# Side-chain recognition between a minibinder and a four-helix bundle

The target was a four-helix bundle protein, and the binder was a helical minibinder of 64 residues.

Target sequence: MENSKKSFRENISERLLEFAARIIKVEGQLCKTYAGKHIYGQLFRAGTSSGANYEESVAAESKADFIHKTQLVLKEMRESNYWLRLIKKSKLLNEDHADLKFFLQESYEFIKIFSSSLVTAKRNRK

Starting binder sequence: DEDEDDKIFIAKFQIMAFVLMFLRAAELAPELEKFIDENYPNVKDFTIEKAKEVKKEFEEYLNQ

Computed backbone of the complex, before any changes:
């Protein structure tokens, strides 16, 4: 049963949802200062929007709509990664913070996979 | 047929993203695309079961 749950967590939709859920859980740790509150707001919007756009993309009925929505996922994930790197550089969270490490690793992986898959998919567009 | 081709394209993307992310191997995207095109050309729906099957078969292909 545990292996099944771990396997289900590896699909893209579930990993994006987990990413968003953990962003929600770090609110109190980031919203202690004006800068932390601002950066959290930006991260919250981009990180949750990325997952929502992916859910829209999997419901797409045309190739063009699918490509557009997945490009939005990529754009939002790049923005999320930027705010996360700012959180790390500004030490708003300790660089060894487990959630920060998770966010940086996941956002980087999402960016790599989506950008590579979109490049190959766009070559087959015509 | 256009709707079917769109479904195949979308399912392929979803399977590719799943497999590459699971393997942490974004650089293999072109080879995986070719593998899917040759061995799974008519998959119209993404399921976790299908994506795990493709991952397993692709891993075996890479070991040859």

The site lay mostly on the target's helices. One region included Lys63, Phe66, Ile67 and Ala121, another Ile12, Phe110, Ile113 and Phe114, and alongside ran the polar Ser116, Thr120 and Asn124. The binder met this surface mainly with its first two helices.

All structures and binding effects described here were computational predictions, not experimental findings. Each round edited the parent sequence, meaning the best design up to that point, and was compared with it.

## Round 1: A17L

With A17L applied, binding was predicted to strengthen greatly. Ala17, on the binder's first helix, had touched only Ile12 of the target. Leucine kept that contact and also reached Phe114, probably filling hydrophobic space that a methyl group had left open. The edit entered the parent sequence.

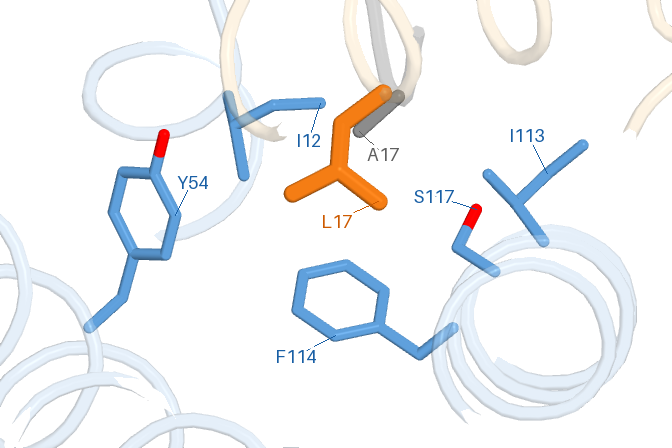
A17L is shown with the old side chain in gray, the new one in orange, and target residues including Ile12 and Phe114 in blue. Each close-up shows one of several predicted models, with close polar atoms joined by dashes; the description keeps to bonds found in a majority of the models.

## Round 2: F13S

The F13S variant was predicted to bind less well. Phe13, on the binder's first helix, had rested against target Phe66, Thr70, Ser117, Leu118 and Ala121, whereas serine retained only Phe66. Nearby binder contacts shifted, but apparently could not replace the ring's broad nonpolar surface. The parent sequence stood.

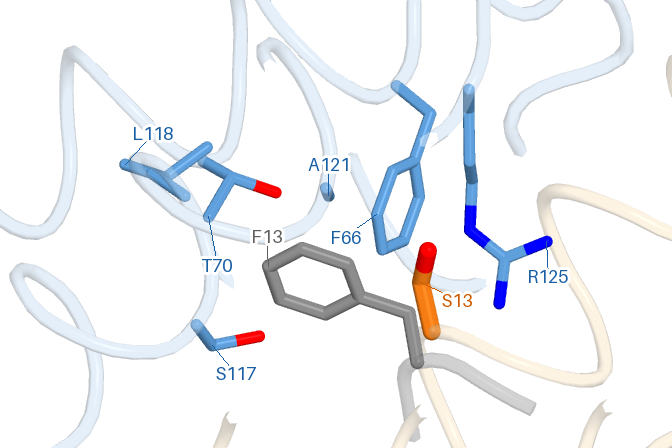
F13S is shown among target Phe66, Thr70, Ser117, Leu118 and Ala121.

## Round 3: F9L+P30H

For F9L+P30H, predicted binding moved sharply downward. In the binder, Phe9 of the first helix had contacted target Lys63, Phe66, Ile67 and Ala121, and Pro30 of the second had touched target Thr120. The variant could not be placed reliably, so its contacts offered no explanation. Neither edit could be blamed alone, and neither was kept.

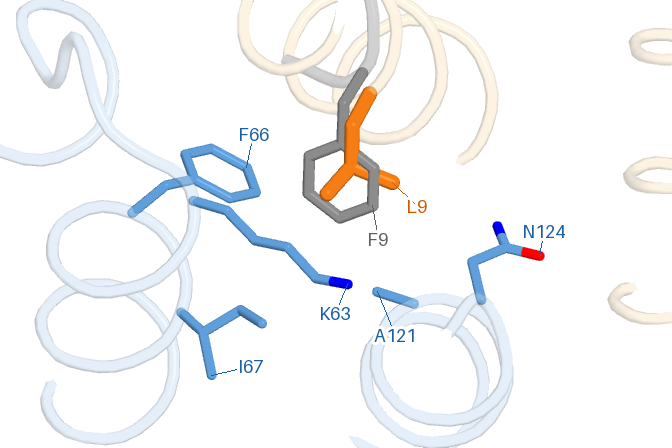
F9L is shown beside target Lys63, Phe66, Ile67 and Ala121.

## Round 4: M21W+E33R

The expected effect of M21W+E33R on affinity was strongly detrimental. Met21, late in the binder's first helix, had nestled among target Ile12, Arg15, Phe110 and Ile113. Glu33, on its second helix, had formed a salt bridge with target Arg123. No dependable binding geometry emerged, leaving tryptophan's bulk and the charge reversal as possible causes. The pair was dropped.

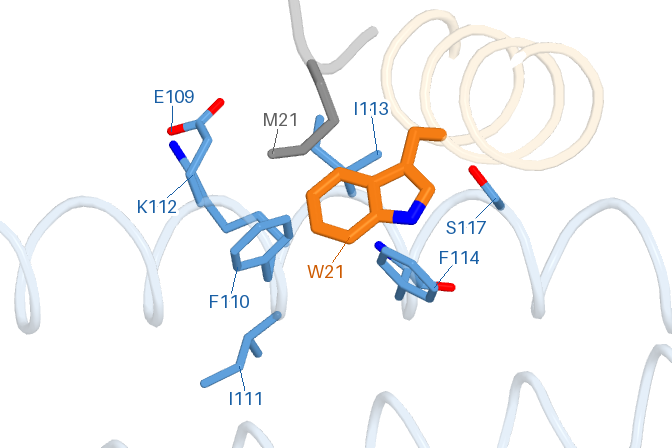
M21W is laid onto the parent's pose near target Phe110, Ile113 and Phe114.

## Round 5: E33K

When E33K was applied, modelled binding weakened greatly. Besides pairing with target Arg123, binder Glu33 had touched Thr120 and hydrogen-bonded to Asn124 on the same target helix. The variant's placement was uncertain, so repulsion between lysine and the target's Arg123 was only a plausible inference. Glutamate stayed.

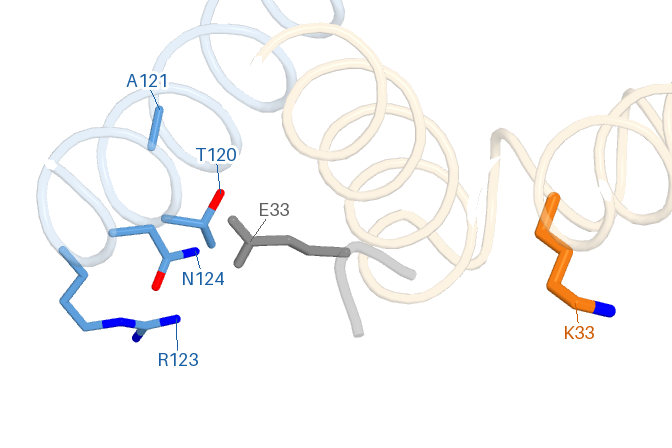
E33K is laid onto the parent's pose beside target Thr120, Arg123 and Asn124.

## Round 6: A26N

The A26N variant was expected to bind more weakly. On the binder's second helix, asparagine preserved alanine's contacts with target Lys112 and Ile113 and its backbone hydrogen bond to Ser116. The losses lay elsewhere: binder Met16 left target Ser117, and binder Met21 lost a backbone hydrogen bond to target Arg15. The larger side chain may have nudged the binder out of position, and it was not retained.

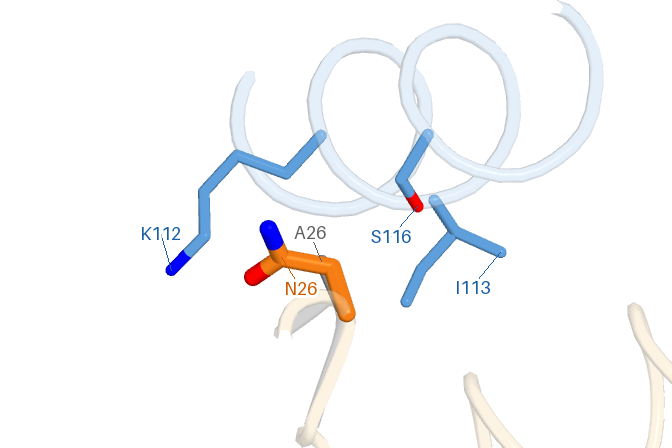
A26N is shown against target Lys112, Ile113 and Ser116.

## Round 7: M21I+A26F

The computed direction of binding for M21I+A26F was steeply downward. Binder Met21 and Ala26 had both touched target Ile113. Branching near the backbone at one position, or a large ring at the other, might have disturbed that shared packing, but the variant gave no trustworthy pose to distinguish them. Both edits were discarded.

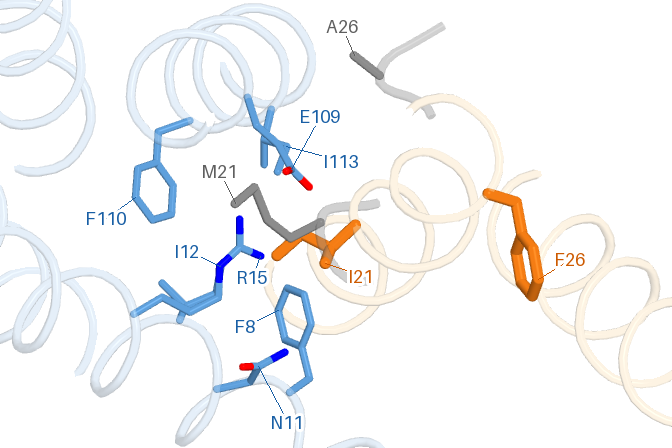
M21I+A26F is shown with target Ile12, Arg15, Phe110 and Ile113.

## Round 8: F9I

The predicted effect of F9I on affinity was severely detrimental. The binder's ring had lain among target Lys63, Phe66, Ile67 and Ala121, and with isoleucine no bound arrangement was well defined. This single edit suggested that hydrophobicity alone was insufficient here. Phenylalanine remained.

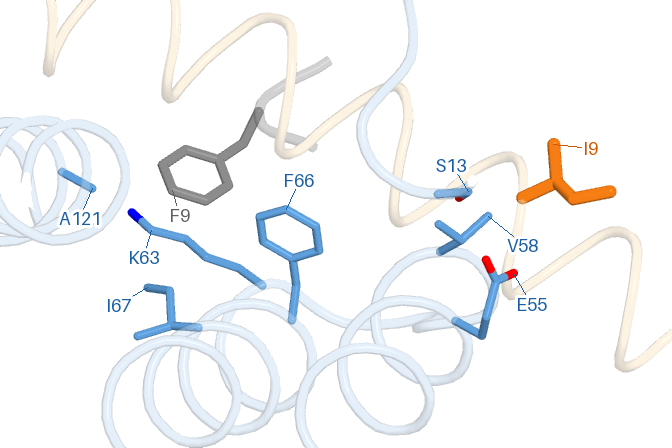
F9I is laid onto the parent's pose near target Lys63, Phe66 and Ile67.

## Round 9: E33L

With E33L in place, binding was expected to strengthen. Leucine kept the contact with target Thr120 while giving up the salt bridge to Arg123 and the hydrogen bond to Asn124, so contacts alone did not explain the gain. Those polar bonds may barely have repaid the cost of stripping water from glutamate. A neutral, helix-favoring leucine would avoid both that cost and the repulsion suspected for lysine. E33L joined A17L in the parent sequence.

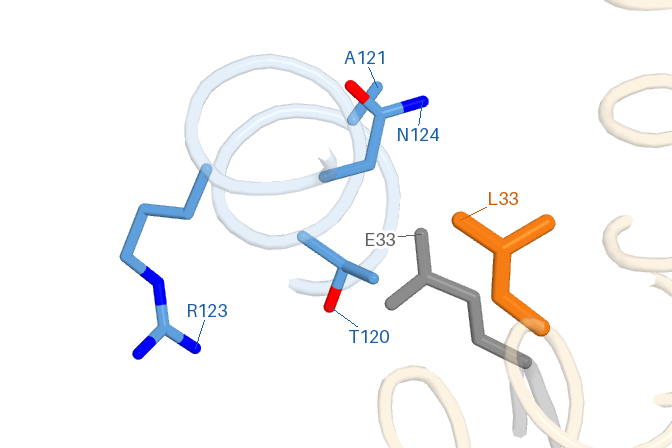
E33L is shown beside target Thr120, Ala121, Arg123 and Asn124.

## Round 10: F9I

The F9I variant of the updated parent sequence was predicted to bind far less well. Isoleucine touched only target Lys63, losing Phe66, Ile67 and Ala121, although binder Phe13 picked up the Ile67 contact. The shorter, branched side chain apparently could not span the patch, and the edit was set aside.

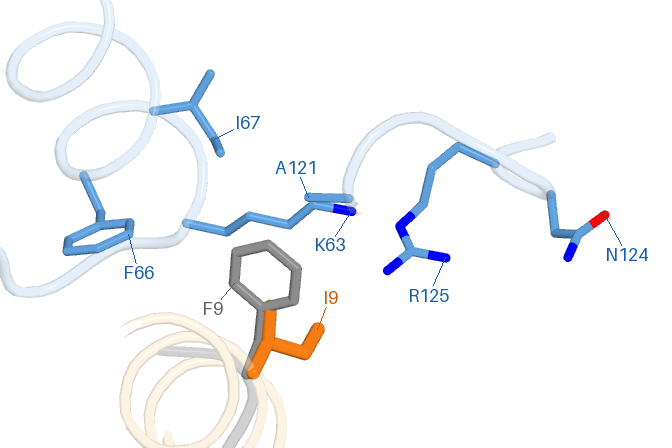
F9I is shown among target Lys63, Phe66, Ile67 and Ala121.

## Round 11: F13Q

For F13Q, modelled binding fell steeply. Glutamine reached target Phe66 and Ala121 but lost Thr70, Ser117 and Leu118, while binder Leu17 gained contact with target Ser117. As with serine, a polar group seemed a poor substitute for a ring in this partly hydrophobic recess. The parent sequence was unchanged.

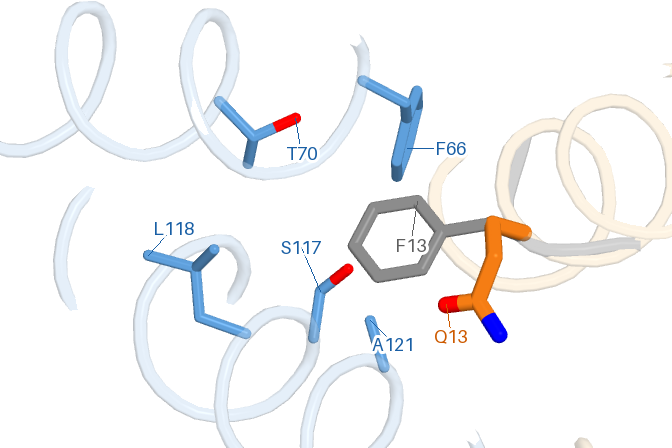
F13Q is shown with target Phe66, Thr70, Leu118 and Ala121.

## Round 12: F13W+R24M

The computed effect of F13W+R24M on affinity was highly unfavorable. Arg24, in the loop after the binder's first helix, had sat near the like charge of target Arg15. Methionine removed that charge, while tryptophan may have overfilled the space by target Phe66 and Leu118. Without a credible pose or either edit tested alone, the cause remained open. Neither was adopted.

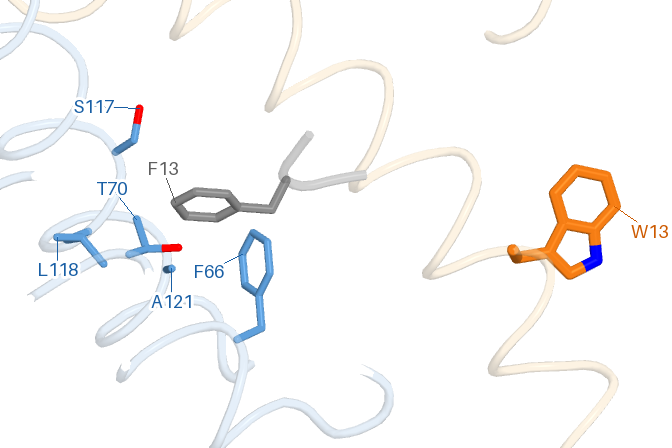
F13W is laid onto the parent's pose among target Phe66, Thr70 and Leu118.

## Round 13: D6T

When D6T was applied, predicted binding stayed about the same. Asp6, early in the binder's first helix, had touched target Ser62 and Lys63 and hydrogen-bonded to the latter's backbone. Threonine kept only Ser62. Meanwhile, binder Phe18 reached target Glu10, binder Gln14 left target Phe66, and binder Arg24 drew away from target Arg15. Either the hydrogen bond mattered little or these changes balanced out. Aspartate was retained.

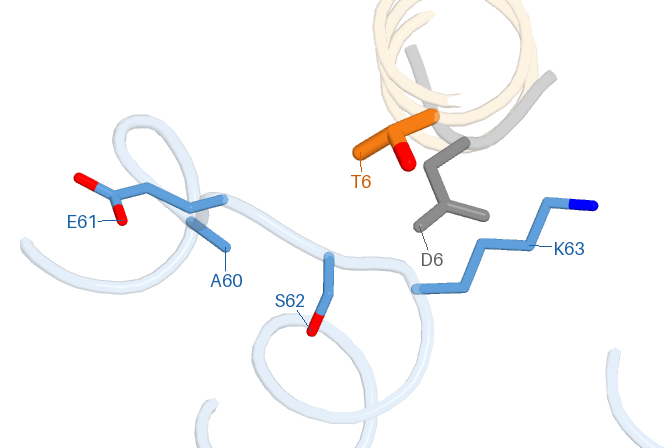
D6T is shown beside target Ala60, Glu61, Ser62 and Lys63.

## Round 14: D6E+F22N

The D6E+F22N variant was expected to bind about as well as the parent sequence. Glutamate reproduced aspartate's contacts with target Ser62 and Lys63, including the hydrogen bond. At the far end of the binder's first helix, asparagine touched target Glu10 as phenylalanine had, suggesting that this polar neighbor needed no ring. Neither edit was carried forward.

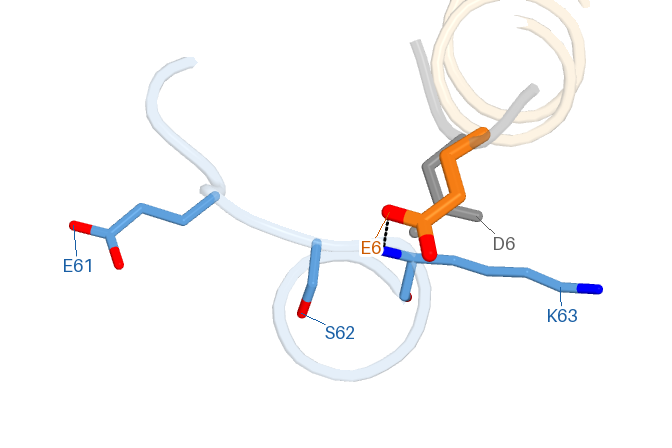
D6E is shown next to target Glu61, Ser62 and Lys63.

## Round 15: A29N

A29N sent predicted binding sharply downward. Ala29, on the binder's second helix, had fitted against target Ser116 and Thr120. The variant had no reliable placement, but closely packed helices often leave room for little more than a methyl group, making crowding a reasonable inference. Alanine stayed.

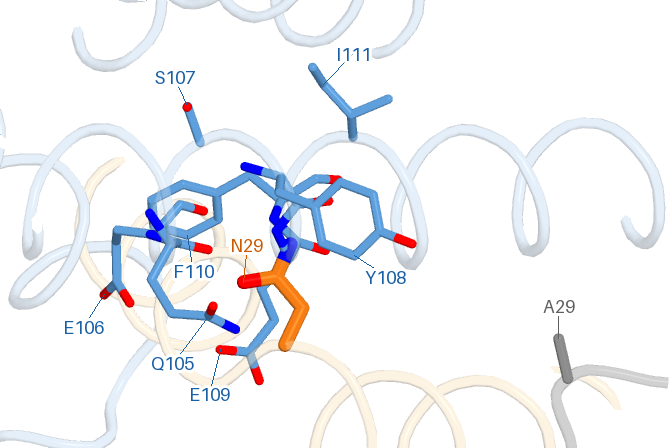
A29N is laid onto the parent's pose, with target Gln105 through Ile111 drawn.

## Round 16: F9Y+A29L

The expected effect of F9Y+A29L on affinity was strongly adverse. Binder Tyr9 hydrogen-bonded to the backbone of target Ala121 but lost Phe66, while binder Leu29 added target Ser117 to alanine's contacts. Elsewhere, binder Phe13 left target Thr70, binder Leu33 left target Thr120, and binder Ala26 lost its hydrogen bond to target Ser116. Added bulk at either position may have pried the surfaces apart. The pair was rejected.

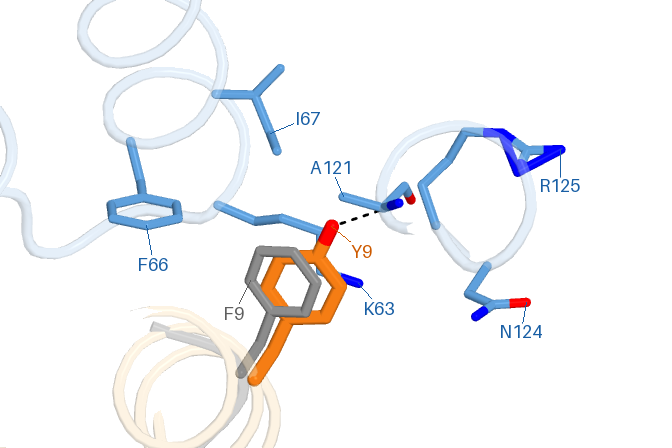
F9Y is shown among target Lys63, Phe66, Ile67 and Ala121.

## Round 17: F13M+A29Y

With F13M+A29Y applied, binding was computed to weaken greatly. A flexible chain replaced the ring facing target Phe66 and Leu118, and a large ring replaced the methyl facing target Ser116 and Thr120. Either could have spoiled the fit, and the modelled complex was too uncertain to say which. The parent sequence stood.

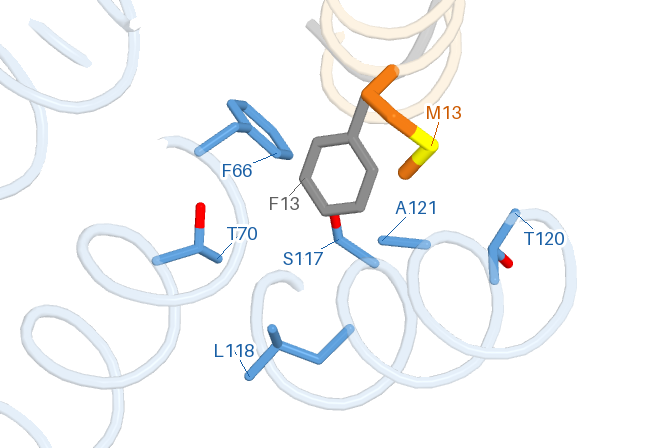
F13M is shown with target Phe66, Thr70, Ser117 and Leu118.

## Round 18: M21F+R24G

The M21F+R24G variant was predicted to bind better. Binder Phe21 kept methionine's contacts with target Ile12, Arg15, Phe110 and Ile113 and added Glu109 and Phe114. Binder Gly24 only grazed target Glu109 and placed no charge near target Arg15. Binder Phe9 and Leu33 also reached target Arg125 and Ala121, respectively. Fuller packing, relieved repulsion or both could have accounted for the gain, and the edits were kept together.

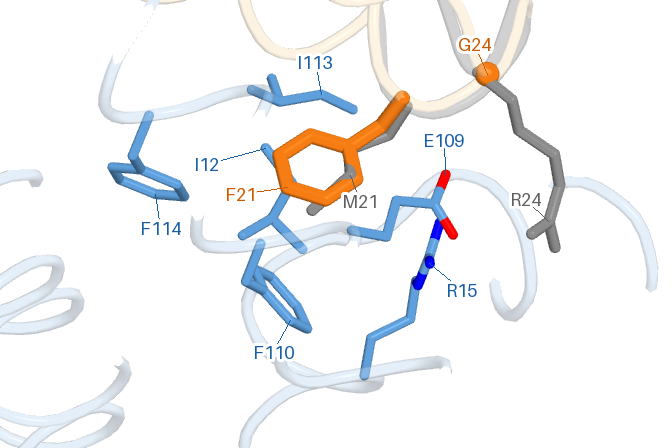
M21F+R24G is shown with target Ile12, Arg15, Glu109, Phe110, Ile113 and Phe114.

## The combined design: A17L+M21F+R24G+E33L

The best design overall carried A17L+M21F+R24G+E33L. It was predicted to bind far better than the start, through a confidently modelled interface.

Final binder sequence: DEDEDDKIFIAKFQIMLFVLFFLGAAELAPELLKFIDENYPNVKDFTIEKAKEVKKEFEEYLNQ

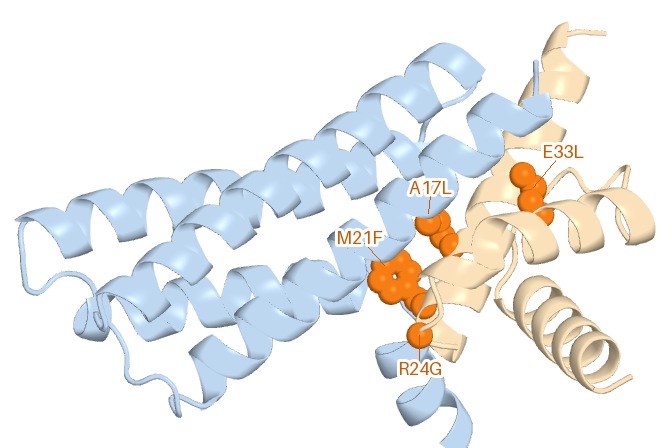
The whole complex is shown with the target in pale blue, the binder in pale orange, and the side chains of A17L+M21F+R24G+E33L as orange spheres.

## What the predictions favored

The predictions favored a hydrophobic ridge along the binder's first helix. Phenylalanines at positions 9 and 13 covered the region around target Phe66 and Ala121, and every variant replacing either fared worse, though several carried a second edit. Leucine at binder position 17 gave the clearest gain, reaching target Phe114. Phenylalanine at 21 met the same patch, but was favored only as tested, together with glycine at 24.

On the binder's second helix, the predictions favored small alanines at 26 and 29 and a neutral, hydrophobic leucine at 33. Binder positions 6 and 22 tolerated the polar replacements tried. The features to avoid were a short, branched side chain at 9, polar groups at 13, larger side chains at 26 or 29, and positive charge at 33 beside the target's Arg123.